Nanobody mutations against a putative nucleotidyltransferase domain protein

Target, a putative nucleotidyltransferase domain protein from Spirochaeta thermophila: MHGKGRRSFPFDSGGAIPEDEVKPLIGKLIREHLGENGLHPERILLFGSRARGDSSKGSDWDILVIVRERLSIQEKRRISRELRRVFAGKLIPVDILVKTAEELPSYESLPGSITREALHRGVPL

Starting nanobody, numbered sequentially along the chain: QVQLQESGGGLVQAGESLRLSCAASGGTSSIDVMGWFRQAPGKEREFVASIWVDDDYTYAMDFVKGRFTISRDNSKNTLYLQMNSLKPEDTAVYYCAARDRSRYYSGRFGYDYWGQGTQVTVSS

Folding the sequences together gives this model.
Amino acid sequence: MHGKGRRSFPFDSGGAIPEDEVKPLIGKLIREHLGENGLHPERILLFGSRARGDSSKGSDWDILVIVRERLSIQEKRRISRELRRVFAGKLIPVDILVKTAEELPSYESLPGSITREALHRGVPL
Amino acid sequence: QVQLQESGGGLVQAGESLRLSCAASGGTSSIDVMGWFRQAPGKEREFVASIWVDDDYTYAMDFVKGRFTISRDNSKNTLYLQMNSLKPEDTAVYYCAARDRSRYYSGRFGYDYWGQGTQVTVSS
């Protein structure tokens, strides 16, 4: 086994990035990816168990990314996939939701939606 | 149709400042974002900063934050990059880029129009 690009053993290495280093890294990498692709983040929010502080070691990092651009559903899915790839090589299990600023008001009227919960209880990254 | 021309590059000493300009011409009324990229020898092109045309919302990468300022002059269709406290690692060809009101992204760059580039060289 070698650490040259293609081969990775996330589970074999057993090493996780310390949690206090993971939050700033997530924000940084998302902003870099978005900026490189001409997308403009309005907000980046951590939510779920990692935001509440009651996560287990293997818990996903639940992230809401809000961009200024108008996006189709297909574009939102593609951007989410690209962002997940950024973290795959770093052993950070992320679950990323991508929304646009223009659609946020519609979620204020949907009690129980994951997006509304993230907007109200999320922690800025 | 949209044409971008950079200027203002040159040779400077570390710690000095330069201001890059990018003149835009042609059918520019549909441009929603303008930005600066750079490419150092042997490296991939990298994003530096962008500005949203309608409200002048700006974004800059962390490696230039606090040193580089993007701005534009709407009356002249000109984009600027003020580069202060220059370092040798800022040495690169700097490119102006613009996005036509677009929901299309190519995975790396979503900009439709590119200038020819202007060389910035920072000596120690």

All structures and binding outcomes here are predictions from computed models, not measurements.

Round 1. What does R99Q, in the nanobody's CDR3, do to binding? Result: It is predicted to weaken binding relative to the starting design. Glutamine removes a positive charge, but neither version has a reliable pose on the target, so no contact explains the decline.

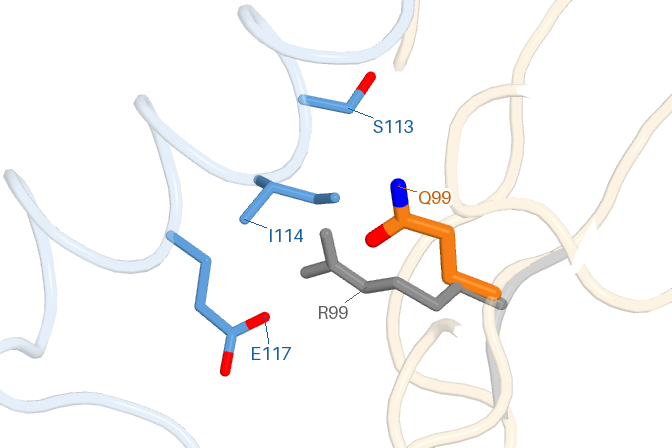
R99Q near target S113, I114 and E117, with the old binder laid onto the new pose (old side chain gray, new one orange, target residues blue). Each close-up shows one of several predicted models, with close polar atoms joined by dashes; some don't hold up in repeat predictions, and the text doesn't count them.

Round 2. How does the starting design fare with Y104F in CDR3? Result: The mutation is predicted to be harmful. It removes only a hydroxyl group, whose role cannot be judged while the pose remains uncertain.

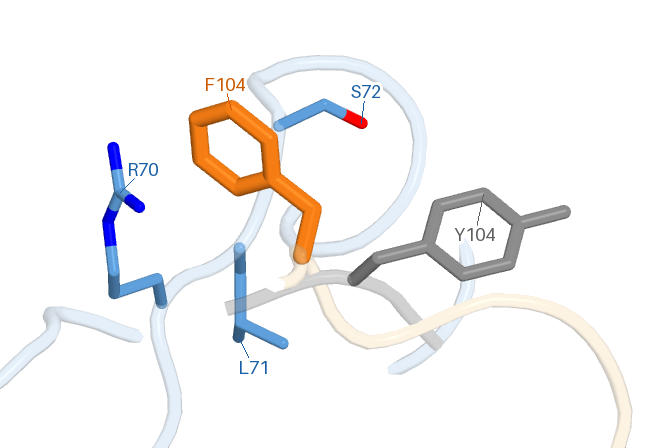
Y104F near target R70, L71 and S72, with the old binder laid onto the new pose.

Round 3. What follows from D55N and Y57W in CDR2, together with F109E in CDR3? Result: The trio is predicted to weaken binding. One acid is neutralized, one ring grows and another ring becomes an acid, but there is still no dependable pose to interpret.

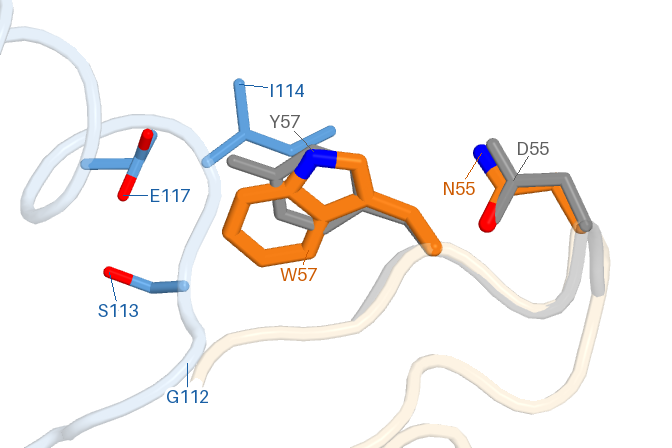
Y57W and D55N near target G112, S113, I114 and E117, with the old binder laid onto the new pose.

Round 4. What is the effect of two bulkier side chains, V33Y in CDR1 and Y105W in CDR3? Result: Weaker binding is predicted. The added aromatic surface does not settle the nanobody on any site, and neither mutation can be singled out.

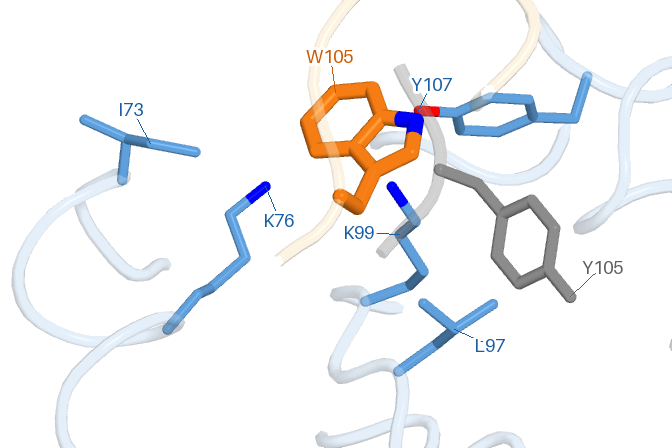
Y105W near target I73, K76, L97, K99 and Y107, with the old binder laid onto the new pose.

Round 5. What about three smaller side chains, Y59G in CDR2 with Y105S and R108N in CDR3? Result: This set is predicted to be harmful. Placement on the target stays unresolved, leaving the cause unknown. The starting sequence remains the best design so far.

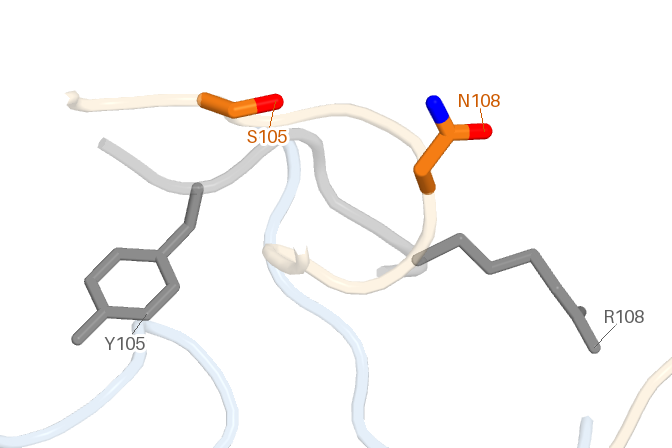
Y105S and R108N, with the old binder laid onto the new pose and no target residue close enough to draw.

Round 6. How does Y59H in CDR2 affect binding? Result: It is predicted to strengthen binding greatly, and it is carried forward. The nanobody now has a defined pose, in which H59 hydrogen-bonds to the backbone of target R31 and rests against target R31, H40 and P41. The compact, polar ring probably suits this spot where a target helix runs into a loop.

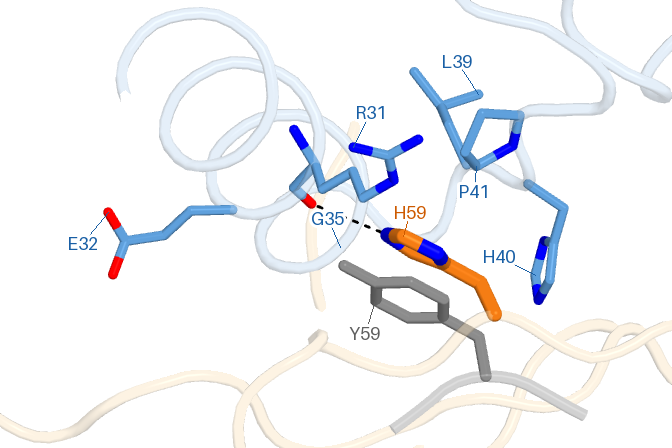
Y59H with target R31, E32, G35, L39, H40 and P41.

Round 7. What happens with W52Y and H59Y in CDR2, plus F109K in CDR3? Result: Binding is predicted to weaken sharply. Y52 loses tryptophan's contact with target E69, and Y59 keeps the hydrogen bond to target R31 but leaves target H40. K109 forms a salt bridge with target E82, giving up phenylalanine's packing against target N37, L39, L71, E75 and I79. Binder G110 also loses its backbone bond to target N37. One ion pair seems a poor exchange for all this, though the mutations share the blame.

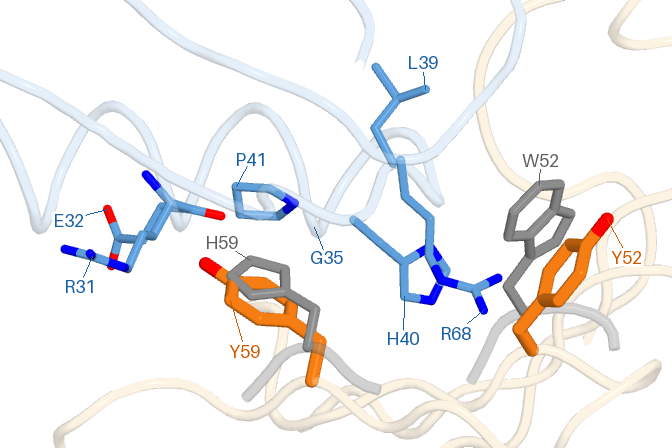
H59Y and W52Y with target R31, H40, P41 and R68.

Round 8. What do D56G in CDR2 and Y111W in CDR3 do together? Result: The pair is predicted to be helpful and joins the best design so far. Like tyrosine, W111 hydrogen-bonds to the backbone of target G35 and lies against target G38, and it adds a bond to the target E36 backbone. Position 56 has no lasting contact either way. Elsewhere, binder W52 gains a hydrogen bond to target H40, and binder R99 a salt bridge with target E69. Either mutation could be responsible.

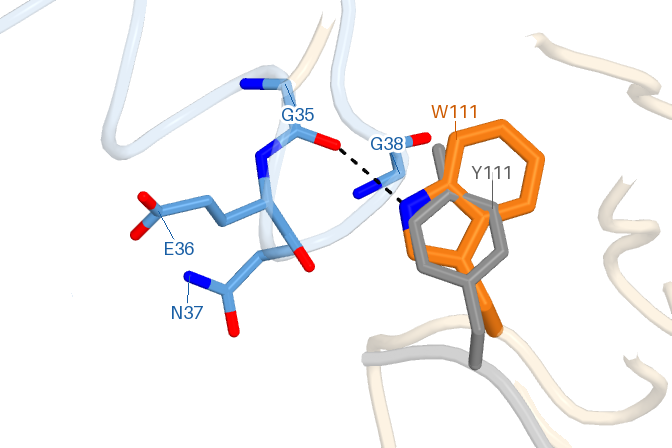
Y111W with target G35, E36, N37 and G38.

Round 9. How does the design respond to G107K and W111L, both in CDR3? Result: The combination is predicted to be very harmful. K107 loses glycine's backbone hydrogen bond to target R78. Leucine has no side-chain donor to replace tryptophan's bonds, and it only grazes target G35 through G38. These losses apparently outweigh a new contact between binder M61 and target K28.

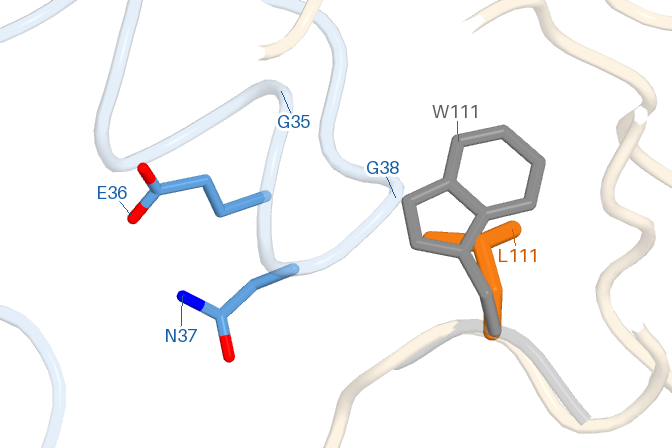
W111L with target G35, E36, N37 and G38.

Round 10. What does Y104R in CDR3 do? Result: It is predicted to be harmless, with no clear benefit, and is not kept. Arginine preserves the hydrogen bond to the target R70 backbone and adds a salt bridge with target E75. Binder R108 gains contact with target R78, while binder F109 trades target I79 for E69. The new ion pair may be offset by that shift or by the cost of shedding water.

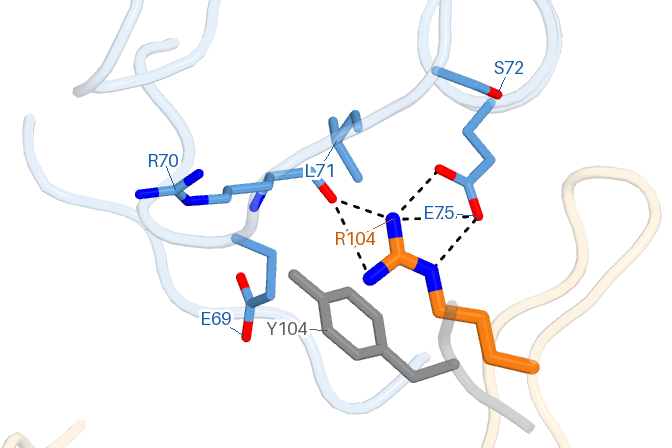
Y104R with target E69, R70, L71, S72 and E75.

Round 11. What comes of R99G, F109I and W111N, all in CDR3? Result: They are predicted to weaken binding severely, and the pose becomes unreliable. Previously, R99 bonded to the target G38 backbone and paired with target E69, F109 lay against a patch including target L39, L71 and I79, and W111 bonded to target G35 and E36. Shrinking all three probably removes too much of the interface.

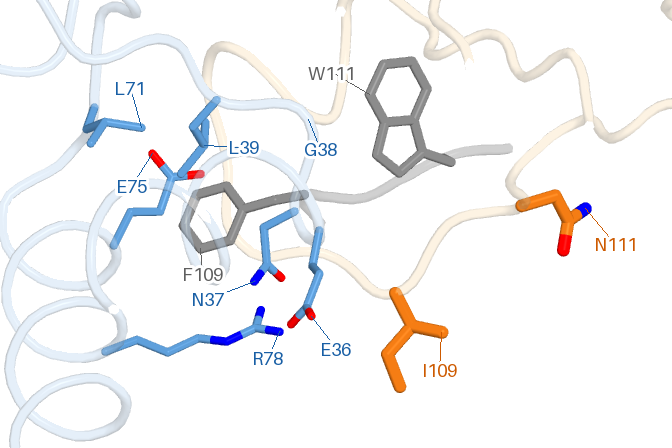
F109I and W111N near target E36, N37, G38, L39, L71 and E75, with the variant laid onto the earlier design's pose.

Round 12. What is the effect of S50L and H59F in CDR2, with R99K in CDR3? Result: A large loss of binding is predicted, again without a trustworthy pose. Leucine and phenylalanine lack the polar groups of S50 and H59, which hydrogen-bonded to target H40 and R31 respectively. Lysine keeps arginine's charge but offers fewer bonding geometries. Their separate effects are unknown.

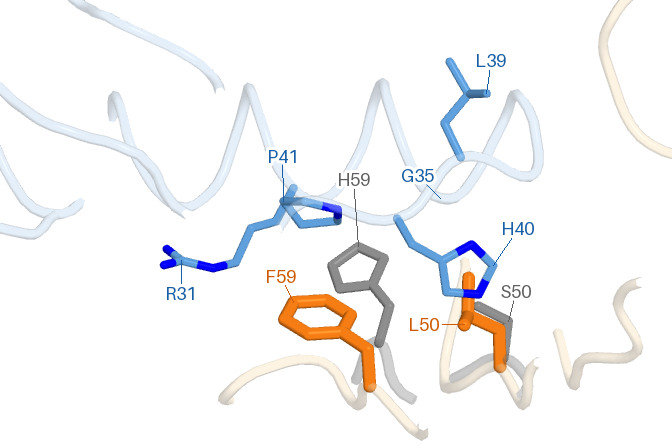
H59F and S50L near target R31, G35, L39, H40 and P41, with the variant laid onto the earlier design's pose.

Round 13. How does W52N in CDR2 fare alongside G107R and G110Q in CDR3? Result: The set is predicted to strengthen binding, and all three are carried forward. N52 gives up tryptophan's packing against target H40, R68 and E69, and bonds to H40 through backbone. R107 and Q110 lose the glycines' bonds to target R78 and N37. Binder R99 exchanges its salt bridge with target E69 for a bond to the target N37 backbone, and binder Y57 loses its bond to target P41. In the framework, D62 gains a salt bridge with target R31 and M61 meets target K28. The benefit may come from this overall reseating.

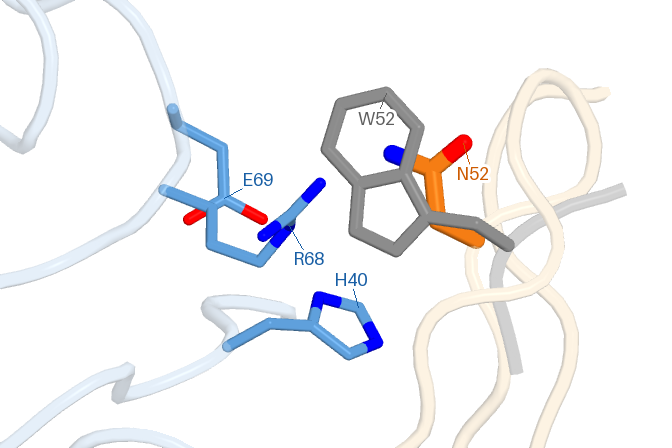
W52N with target H40, R68 and E69.

Round 14. What does H59Y in CDR2 do on its own? Result: It is predicted to be very harmful. The defined pose disappears, and with it histidine's contacts with target R31, H40 and P41. This mirrors round 6 and suggests that tyrosine's longer side chain fits the site less well.

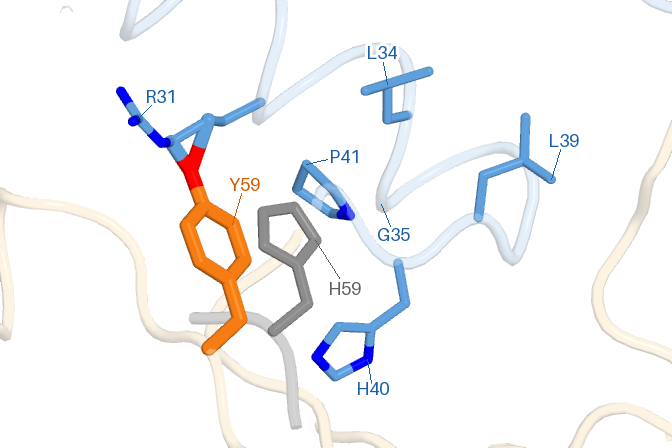
H59Y with target R31, L34, G35, L39, H40 and P41.

Round 15. What follows from D55Q and H59M in CDR2, with F109H in CDR3? Result: Together they are predicted to weaken binding. Neutral Q55 loses the salt bridge with target R68. M59 still touches target R31 and P41, but lacks the hydrogen bond and the contact with target H40. The more polar H109 leaves the hydrophobic patch and merely brushes target E36 and N37. Binder V33 also loses target H40, and binder R99 its bond to target G38. A new backbone bond between binder S50 and target H40 apparently cannot compensate.

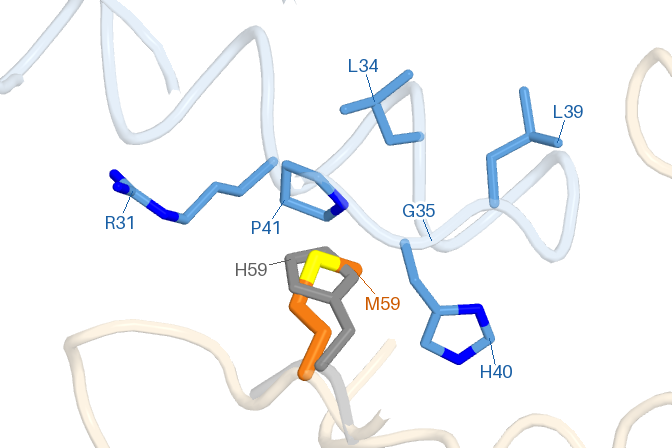
H59M with target R31, L34, G35, L39, H40 and P41.

Round 16. What happens with N52W alone in CDR2? Result: The mutation is predicted to be harmful. Tryptophan again covers target H40, R68 and E69, and the links from binder Y57 to target P41 and binder R99 to target E69 return. However, binder D62 loses its salt bridge with target R31, and R99 its bond to target N37. The large ring seems to impose a less favorable seating, which supports a role for N52 in round 13.

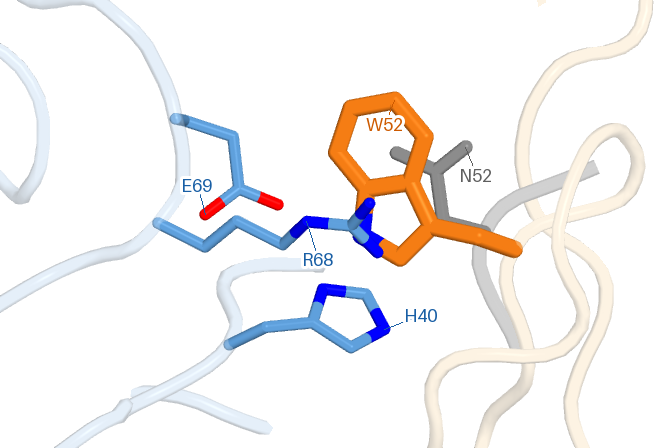
N52W with target H40, R68 and E69.

Round 17. How does W111Y in CDR3 affect binding? Result: It is predicted to be harmless, leaving binding about the same, and W111 stays. Tyrosine keeps the bond to target G35 and the packing against target G38, losing only the bond to target E36. That extra bond therefore seems dispensable here, which casts doubt on it as the explanation for round 8.

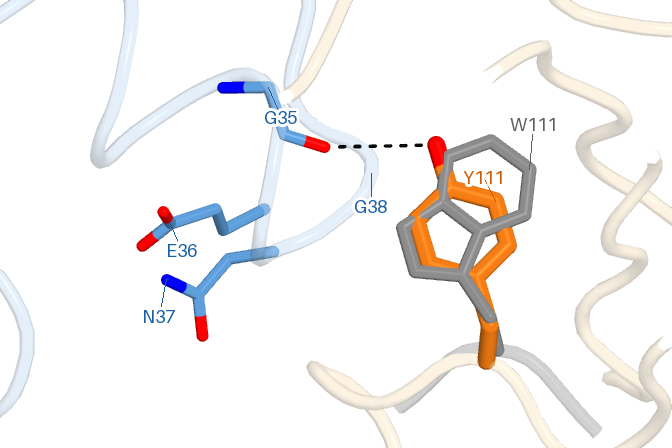
W111Y with target G35, E36, N37 and G38.

The overall best design comes from round 13 and carries W52N, D56G, Y59H, G107R, G110Q and Y111W. It has a confidently modelled interface and is predicted to bind far better than the start.

Final nanobody: QVQLQESGGGLVQAGESLRLSCAASGGTSSIDVMGWFRQAPGKEREFVASINVDDGYTHAMDFVKGRFTISRDNSKNTLYLQMNSLKPEDTAVYYCAARDRSRYYSRRFQWDYWGQGTQVTVSS

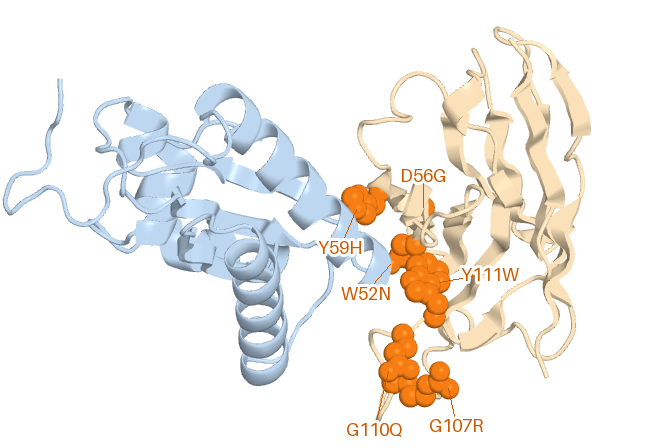
The final complex, with the target pale blue, the binder pale orange and side chains that differ from the start as orange spheres.

The predictions favor a binder that grips the target from R31 to P41 and reaches the neighboring patch around L71 and I79. The clearest preferences are histidine at binder position 59, against target R31, H40 and P41, and asparagine over tryptophan at position 52, beside target H40. Position 111 suits an aromatic hydrogen-bond donor, either tryptophan or tyrosine, facing the target backbone at G35.

Other preferences rest on combined mutations and are less certain. Binder F109 supplies a hydrophobic ring for target L39, L71 and I79, S50 a small hydroxyl for target H40, and R99 donors for the target backbone at N37 and G38. Around them, binder D55, D62 and R108 pair with target R68, R31 and E75 respectively.

The models argue against tyrosine at binder position 59 and, more tentatively, against nonpolar residues there, replacing F109, or putting leucine or asparagine at 111. An extra salt bridge or a larger contact area does not by itself ensure stronger predicted binding.